# Mutating a helical minibinder against a mosquito-group salivary peptide

The starting design was a 69-residue, three-helix minibinder that laid its first helix across the strands and loops of a putative 17.5 kDa salivary peptide from Culicoidea. Every structure and binding outcome here was computed, not measured.

Target: MKGFPRVFLFLAVMTSAALANPWGGPGACVHLINVYLEKPLLSSDYSHDADRRHVTVLRTKSQNWVITPDERYPDHYKIKHKNLGEELFESEQNWNGNYVFTWIPKTLINDGGASWKIIRISDGTYLIKNKKFNHCLWTQGTDNWVGAYAGCDNSHYYWKIHKIPCAIGET

Starting binder: QNEKMEKFQKHFPHQMRFLASLAKEDPESAEEIRKNMEERREFFKKLMQAYAQNGSMDLLDEYKKKFQQ

Predicted starting complex, target first:
């Protein structure tokens, strides 16, 4: 049986590429589930203004997000709403935590506000930490929009990331 | 401080419009959401009255605790 060493070597190479972006790949989407509320990250119908849409954890029906490496910030990612094509970002505007939005128009801002480090807490559970502010993606409850805050130390800040083919979530 | 009040005054109308949008998105919860909006509106009136009369911001922390969810 001479195939095992070469097969194992190929699997090791594929595993290393997956670890570079374990949530990515052709046709790969994710659902992001808040651990405290057991509800998904969703777009909102409410636009804060012409440029910025709030995000929510209002309902149980998941939406597709795409996680891609950030070209500028190593070990950081863009998190984009699949159907809207809008990138998740943290604003300095705050009331009880910083506001988190998606960009309705594309803006060329290279300051780390739309760049997220994804930190494993346990199997399948993560902190999603903003490059610019060092805050973790966070929810207060379903009657509030999703924001970001500095605690990073309880289940309001914890997200399960479920990888799923984009085609399944859209049919 | 007046910076804290300025932030709240900017925040409140967006929060009210957000809740109105949620009520449209989820008609089954609309009555509950409108009651929540009325509670927030009444609290906002009391808060702004206290601020205008005495410069008091004590109710601001109560607002944050009551509606933080």
């Amino acid at each position: 049986m001479k195939g095992f060493p070469r097969v194992f070597l190929f699997l090791a190479v594929m595993t290393s590429a997956a670890l570079a972006n374990p949530w990515g790949g052709p046709g790969a989407c994710v659902h992001l589930i808040n651990v405290y509320l057991e509800k998904p990250l969703l777009s909102s119908d409410y636009s804060h203004d012409a440029d910025r849409r709030h995000v929510t954890v209002l309902r149980t029906k998941s939406q597709n997000w795409v996680i891609t490496p950030d070209e500028r910030y190593p070990d950081h990612y863009k998190i984009k709403h699949k159907n809207l094509g809008e990138e998740l970002f943290e604003s300095e505007q705050n009331w009880n935590g910083n506001y988190v939005f998606t960009w309705i128009p594309k803006t060329l801002i290279n300051d780390g506000g739309a760049s997220w480090k994804i930190i494993r807490i346990s199997d399948g559970t993560y902190l999603i930490k903003n490059k610019k502010f060092n805050h973790c993606l966070w929810t207060q409850g379903t009657d509030n929009w999703v924001g970001a805050y500095a605690g990073c130390d309880n289940s309001h800040y914890y997200w399960k990331i479920h990888k799923i083919p984009c085609a399944i979530g859209e049919t | 401080q007046n910076e804290k009040m300025e932030k709240f005054q900017k925040h409140f109308p967006h929060q009210m419009r957000f809740l109105a949008s949620l009520a449209k998105e989820d008609p089954e919860s609309a009555e509950e959401i409108r009651k929540n909006m009325e509670e927030r509106r009444e609290f906002f009136k009391k808060l702004m009255q206290a601020y205008a009369q005495n410069g008091s911001m004590d109710l601001l922390d109560e607002y944050k605790k009551k509606f933080q969810q």

Along helix 1, Phe8 and His11 met target Trp95, while His14 and Phe18 lay against target Tyr46 and Trp145. Helix 3 brought Leu60 and Lys64 onto the same Trp95. Each step mutated the best design so far, the parent.

## Step 1: Ser29Glu and Lys65Glu

Neither Ser29 in helix 2 nor Lys65 in helix 3 touched the target steadily. Carrying both mutations, the binder formed a stronger predicted interaction and became the parent. Glu29 made salt bridges to target Lys39 and Arg59, while binder Asp26 lost its bridge to that arginine. Glu65 found no partner, so charge pairing at 29 was the likelier cause, though it was not isolated.

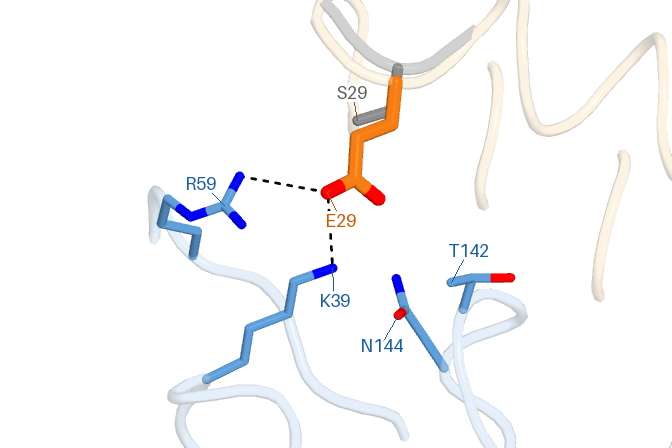
Ser29Glu near target Lys39 and Arg59 (blue), with the old side chain (gray) overlaid on the pose of the new (orange). Throughout, dashed lines are the polar contacts of just the one model drawn; the description keeps to bonds found in a majority of the models.

## Step 2: Ser21His and Glu25Leu

In helix 1, Ser21 grazed target Asp45 and Tyr46, and Glu25 sat against the like-charged Asp45 while pairing with target Lys61. The variant was predicted to bind far less strongly than the parent. It could not be placed reliably; crowding at 21 or the missing carboxylate may have contributed.

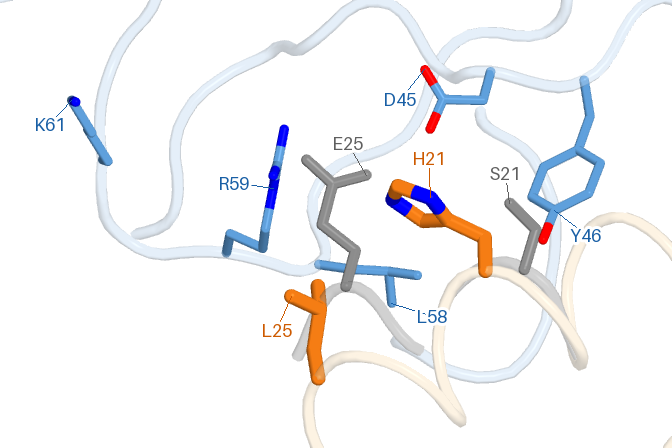
Ser21His and Glu25Leu beside target Asp45, Tyr46 and Lys61.

## Step 3: Glu29Asp and Lys64Leu

Glu29 bridged target Lys39 and Arg59, and Lys64 rested on target Trp95 and Asn96. The mutations seemed to diminish predicted affinity sharply. Leu64 kept both neighbours, but Asp29 reached only Arg59, suggesting that the acid was too short. Binder Arg17 also lost its hydrogen bond to target Tyr46.

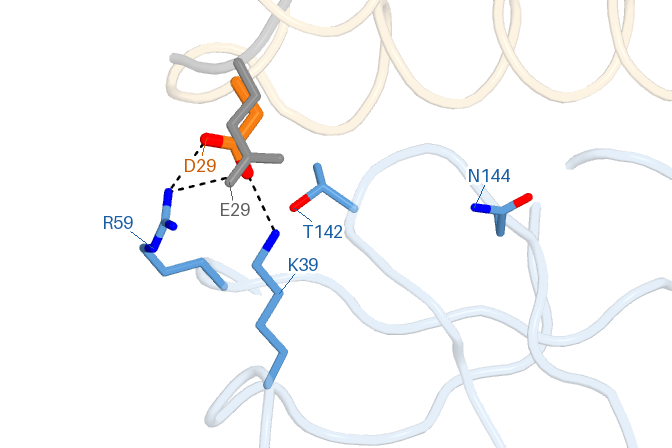
Glu29Asp with target Lys39 and Arg59.

## Step 4: Leu22Tyr and Glu25Asp

Leu22 in helix 1 contacted target Leu58 and Asn144; Glu25 touched target Asp45 and Lys61. With these mutations, the modelled interaction was far weaker than the parent's. No dependable pose emerged, though tyrosine may have been too bulky or aspartate too short.

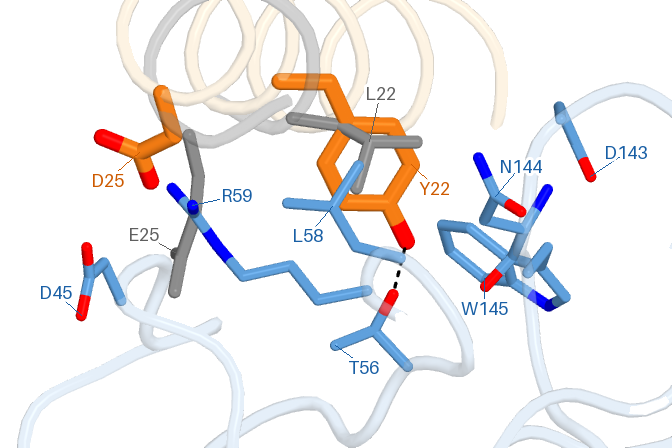
Leu22Tyr and Glu25Asp among target Asp45, Leu58 and Asn144.

## Step 5: Glu25Met and Gln68Met

Glu25 paired with target Lys61, and Gln68 in the binder's tail touched target Asn96 and Gln140. Predicted binding fell below the parent's. Met25 lay against target Ser44, Asp45 and Leu58, while Met68 exchanged Gln140 for target Asn144. Losing the salt bridge and a hydrogen bond to Gln140 perhaps outweighed the relief of repulsion from Asp45.

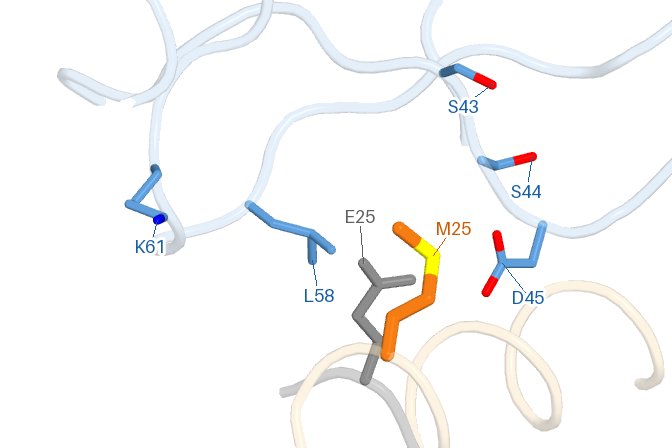
Glu25Met beside target Ser44, Asp45, Leu58 and Lys61.

## Step 6: His11Met and Arg17Val

His11 nestled among target Trp95, Tyr99 and Trp145, hydrogen-bonding to the tyrosine; Arg17, further along helix 1, bonded to target Tyr46. The pair appeared to cut computed affinity severely. The pose became uncertain, plausibly because neither hydrophobic replacement could supply those bonds.

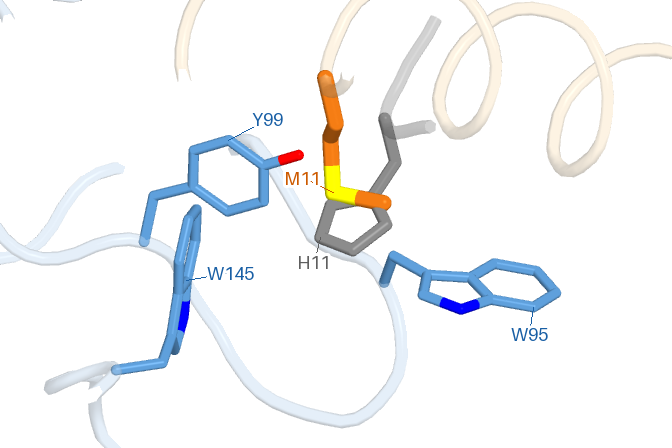
His11Met overlaid on the parent's pose, with target Trp95, Tyr99 and Trp145.

## Step 7: His14Gln and Arg40Lys

His14 hydrogen-bonded to target Tyr46 and leaned on target His48, while Arg40 in helix 2 paired with target Asp143. The mutated binder formed a much weaker predicted interaction than the parent. Lys40 kept the salt bridge, but Gln14 only brushed its neighbours, making position 14 the likelier source.

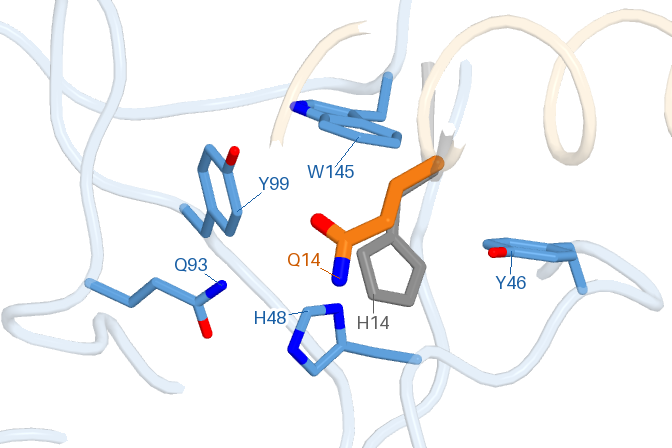
His14Gln near target Tyr46, His48 and Trp145.

## Step 8: His14Glu and Gln15Lys

His14 engaged target Tyr46 and His48; adjacent Gln15 bonded to target Asp143 and touched target Trp145. This variant was predicted to bind more strongly and became the parent. Glu14 hydrogen-bonded to target His48 and His54, and Lys15 formed a salt bridge with Asp143. Both plausibly suited their polar partners better, although binder Gln69 also gained contacts, with target Trp138 and Gln140.

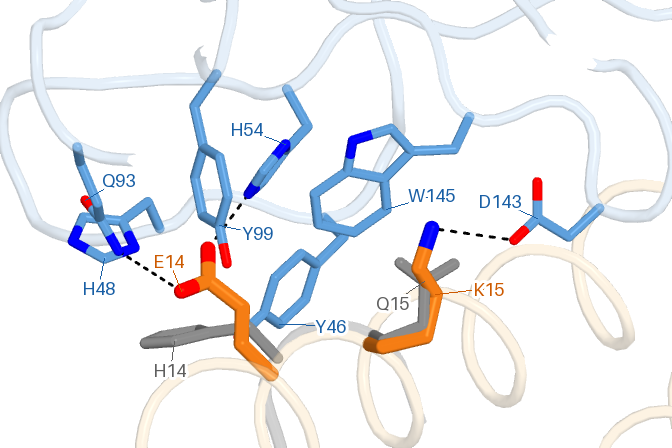
His14Glu and Gln15Lys with target His48, His54 and Asp143.

## Step 9: Phe8Met and Glu14Gln

Phe8 rested on target Trp95, and Glu14 bonded to target His48 and His54. The mutations seemed to lower predicted affinity greatly. No trustworthy placement resulted, so losing the ring, the charge or both could have been responsible.

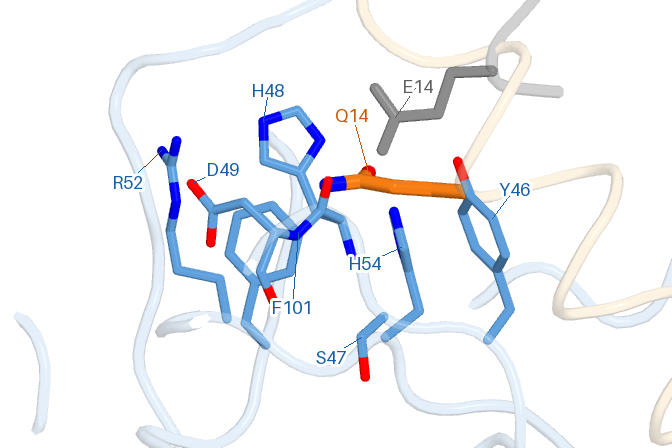
Glu14Gln overlaid on the parent's pose, near target Tyr46, His48 and His54.

## Step 10: His11Val and Glu28Ala

His11 sat among the target's aromatic rings, whereas Glu28 in helix 2 skimmed target Thr60. Carrying these mutations, the binder had a far weaker modelled interaction. Val11 kept target Trp95 but lost Tyr99 and Trp145, Ala28 had no steady partner, and binder Lys15 lost its salt bridge. Valine was probably too small and nonpolar.

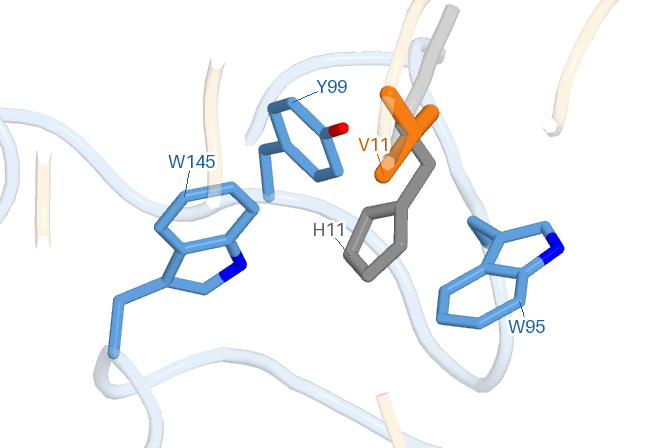
His11Val among target Trp95, Tyr99 and Trp145.

## Step 11: Leu19Val and Glu25Lys

Leu19 in helix 1 touched target Asp143, and Glu25 met target Asp45, Leu58 and Lys61. Binding was predicted to be far weaker than the parent's. Lys25 paired with Asp45 but left Leu58 and Lys61, and Val19 lost steady contact. The new charge pair apparently could not compensate.

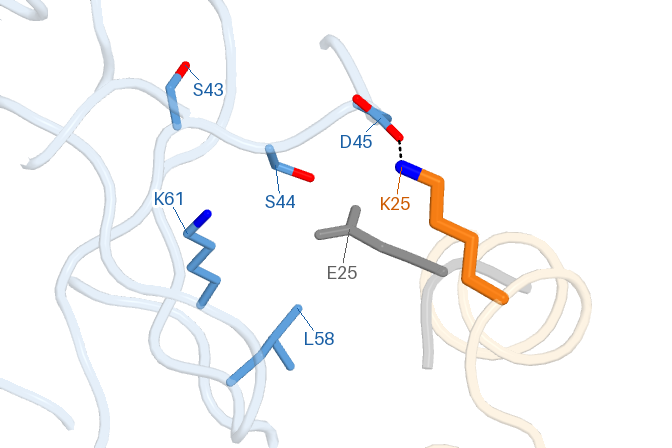
Glu25Lys beside target Asp45, Leu58 and Lys61.

## Step 12: Asp26Lys and Glu28Arg

Asp26, in the loop after helix 1, lay against target Leu58 and Thr60, and Glu28 grazed that threonine. These charge reversals appeared to reduce computed affinity steeply. The pose was unresolved, but repulsion from nearby target Arg59 was a reasonable guess.

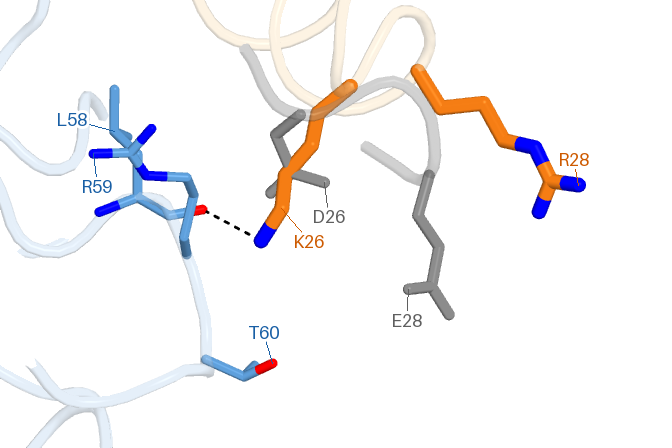
Asp26Lys and Glu28Arg near target Leu58, Arg59 and Thr60.

## Step 13: Glu14Leu and Phe18Asn

Glu14 held target His48 and His54, and Phe18 lay among target Tyr46, His54, Thr56, Asn144 and Trp145. With both replaced, the predicted interaction was much weaker. No reliable pose remained, presumably because the mutations removed hydrogen bonding and aromatic packing together.

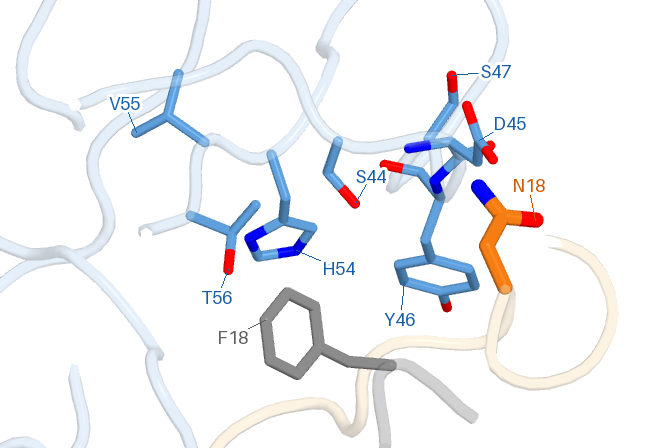
Phe18Asn overlaid on the parent's pose, with target Tyr46, His54 and Thr56.

## Step 14: Glu28Gln and Gln69His

Glu28 scarcely reached target Thr60, while the terminal Gln69 touched target Trp138, Thr139, Gln140 and Trp145. The variant was expected to bind far less strongly than the parent. Its placement was uncertain, and the contacts did not explain so large a drop.

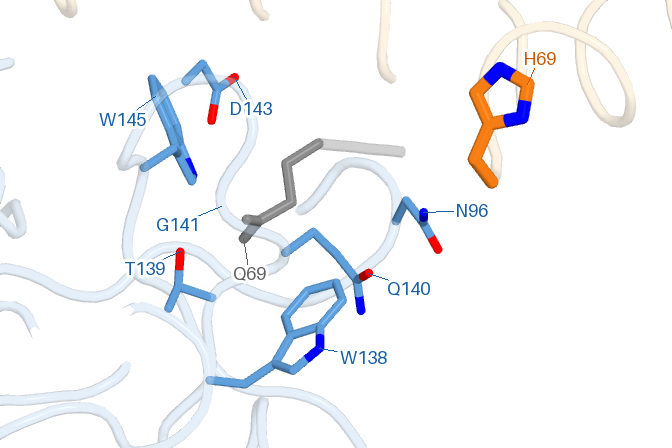
Gln69His overlaid on the parent's pose, near target Trp138, Gln140 and Trp145.

## Step 15: His11Asp and Leu22Gln

His11 contacted target Trp95, Tyr99 and Trp145; Leu22 contacted target Thr56, Leu58 and Asn144. The mutations seemed to diminish predicted affinity. Asp11 kept the Tyr99 hydrogen bond but lost Trp145, and Gln22 bonded to Thr56. Reduced packing may have mattered, as may the loss of salt bridges from binder Lys15 and Arg40 to target Asp143.

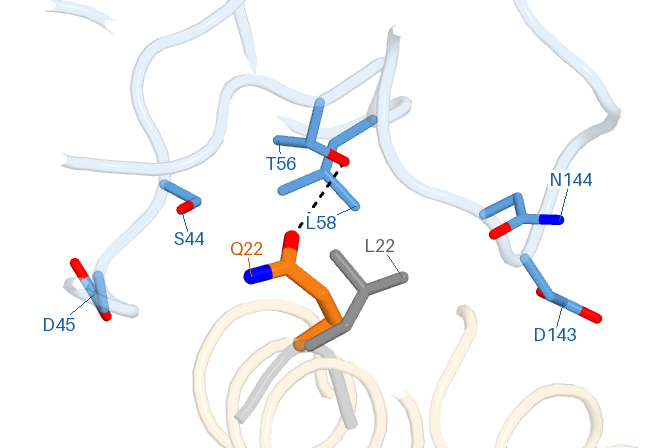
Leu22Gln with target Thr56, Leu58 and Asn144.

## Step 16: Lys4Glu and Gln68Gly

Lys4, early in helix 1, brushed target Trp95; Gln68 touched target Gln140 and bonded through its backbone to target Asn96. Carrying both mutations, the binder formed a stronger modelled interaction and became the parent. Glu4's backbone bonded to Trp95, binder Lys7 settled on that ring, and Gly68 kept its backbone bond. A subtle reseating seemed more likely than a direct side-chain gain.

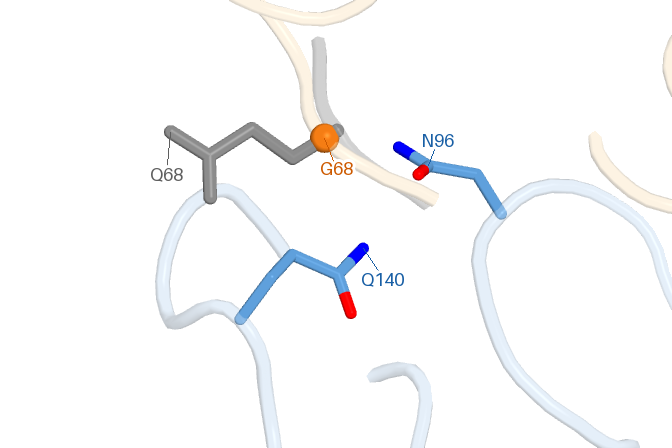
Gln68Gly beside target Asn96 and Gln140.

## Step 17: Asn36Gln and Leu60Phe

Asn36 in helix 2 hydrogen-bonded to the backbone of target Thr142, and Leu60 lay on target Trp95. The variant was predicted to bind less strongly than the parent. Phe60 stayed on Trp95, but Gln36 traded the bond for contact with target Asp143, perhaps because the longer amide overshot.

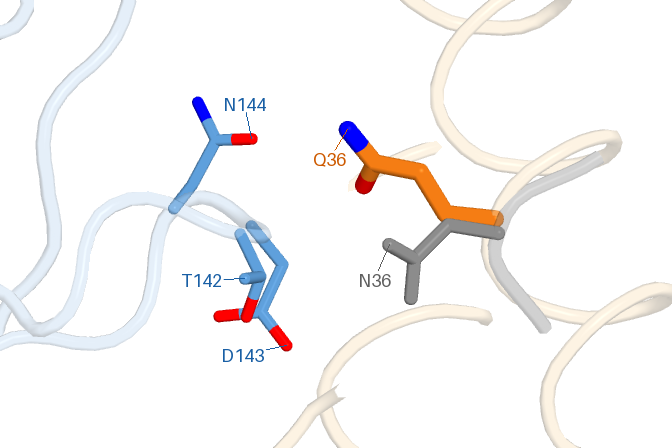
Asn36Gln near target Thr142, Asp143 and Asn144.

## Step 18: Phe18Leu and Arg40Gln

Phe18 spanned the surface between target Tyr46 and Trp145, and Arg40 held target Thr142 and Asp143. The pair appeared to lower computed affinity. Leu18 kept Trp145 but lost target Tyr46, His54 and Thr56, and Gln40 made no steady contact. Either the smaller hydrophobe or the missing charge could have accounted for it.

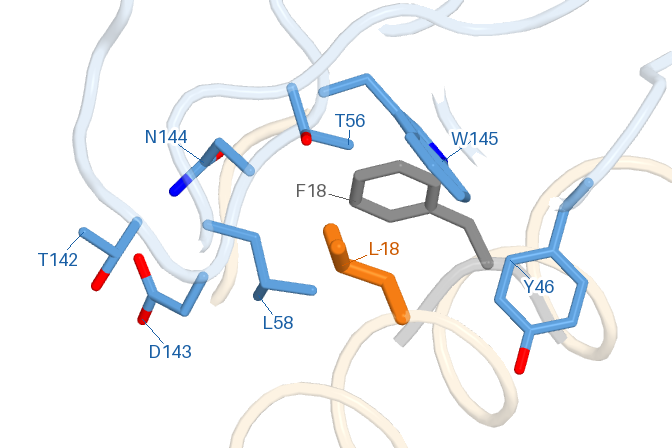
Phe18Leu among target Tyr46, Thr56 and Trp145.

## The best design and what this target wants

The best design came from step 16 and carried Lys4Glu, His14Glu, Gln15Lys, Ser29Glu, Lys65Glu and Gln68Gly. It was predicted to bind far better than the start, with a confidently modelled interface.

Final binder: QNEEMEKFQKHFPEKMRFLASLAKEDPEEAEEIRKNMEERREFFKKLMQAYAQNGSMDLLDEYKEKFGQ

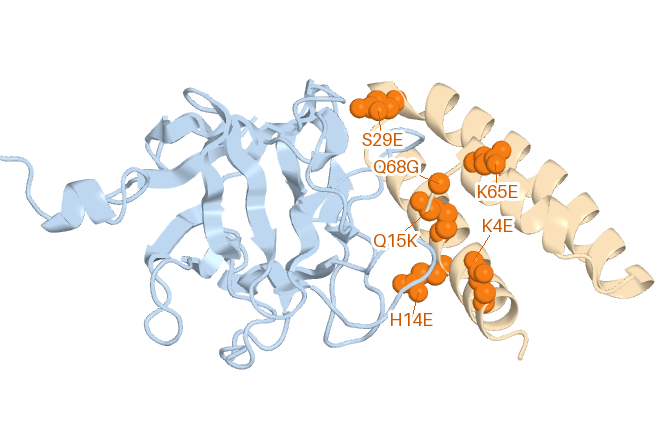
The final complex, with the target pale blue, the binder pale orange and the mutated side chains as orange spheres.

The predictions favored an interface carried by helix 1, with rings against the target's aromatics: Phe8 on target Trp95, His11 both packing and bonding to target Tyr99, and Phe18 between target Tyr46 and Trp145. Leucines at binder positions 19, 22 and 60 extended the packing.

Around that core they favored complementary polar groups: Glu14 for target His48 and His54, Lys15 and Arg40 for target Asp143, Glu29 for the patch at target Lys39 and Arg59, and Asn36 for the backbone of target Thr142. Binder Glu25 looked awkward beside target Asp45, yet every variant replacing it fared worse.

They disfavored removing the rings at binder positions 8, 11 and 18, glutamine or leucine at 14, a shorter acid at 29, and positive charges at 25, 26 and 28. Because mutations always came in pairs, each single-position preference remained an inference.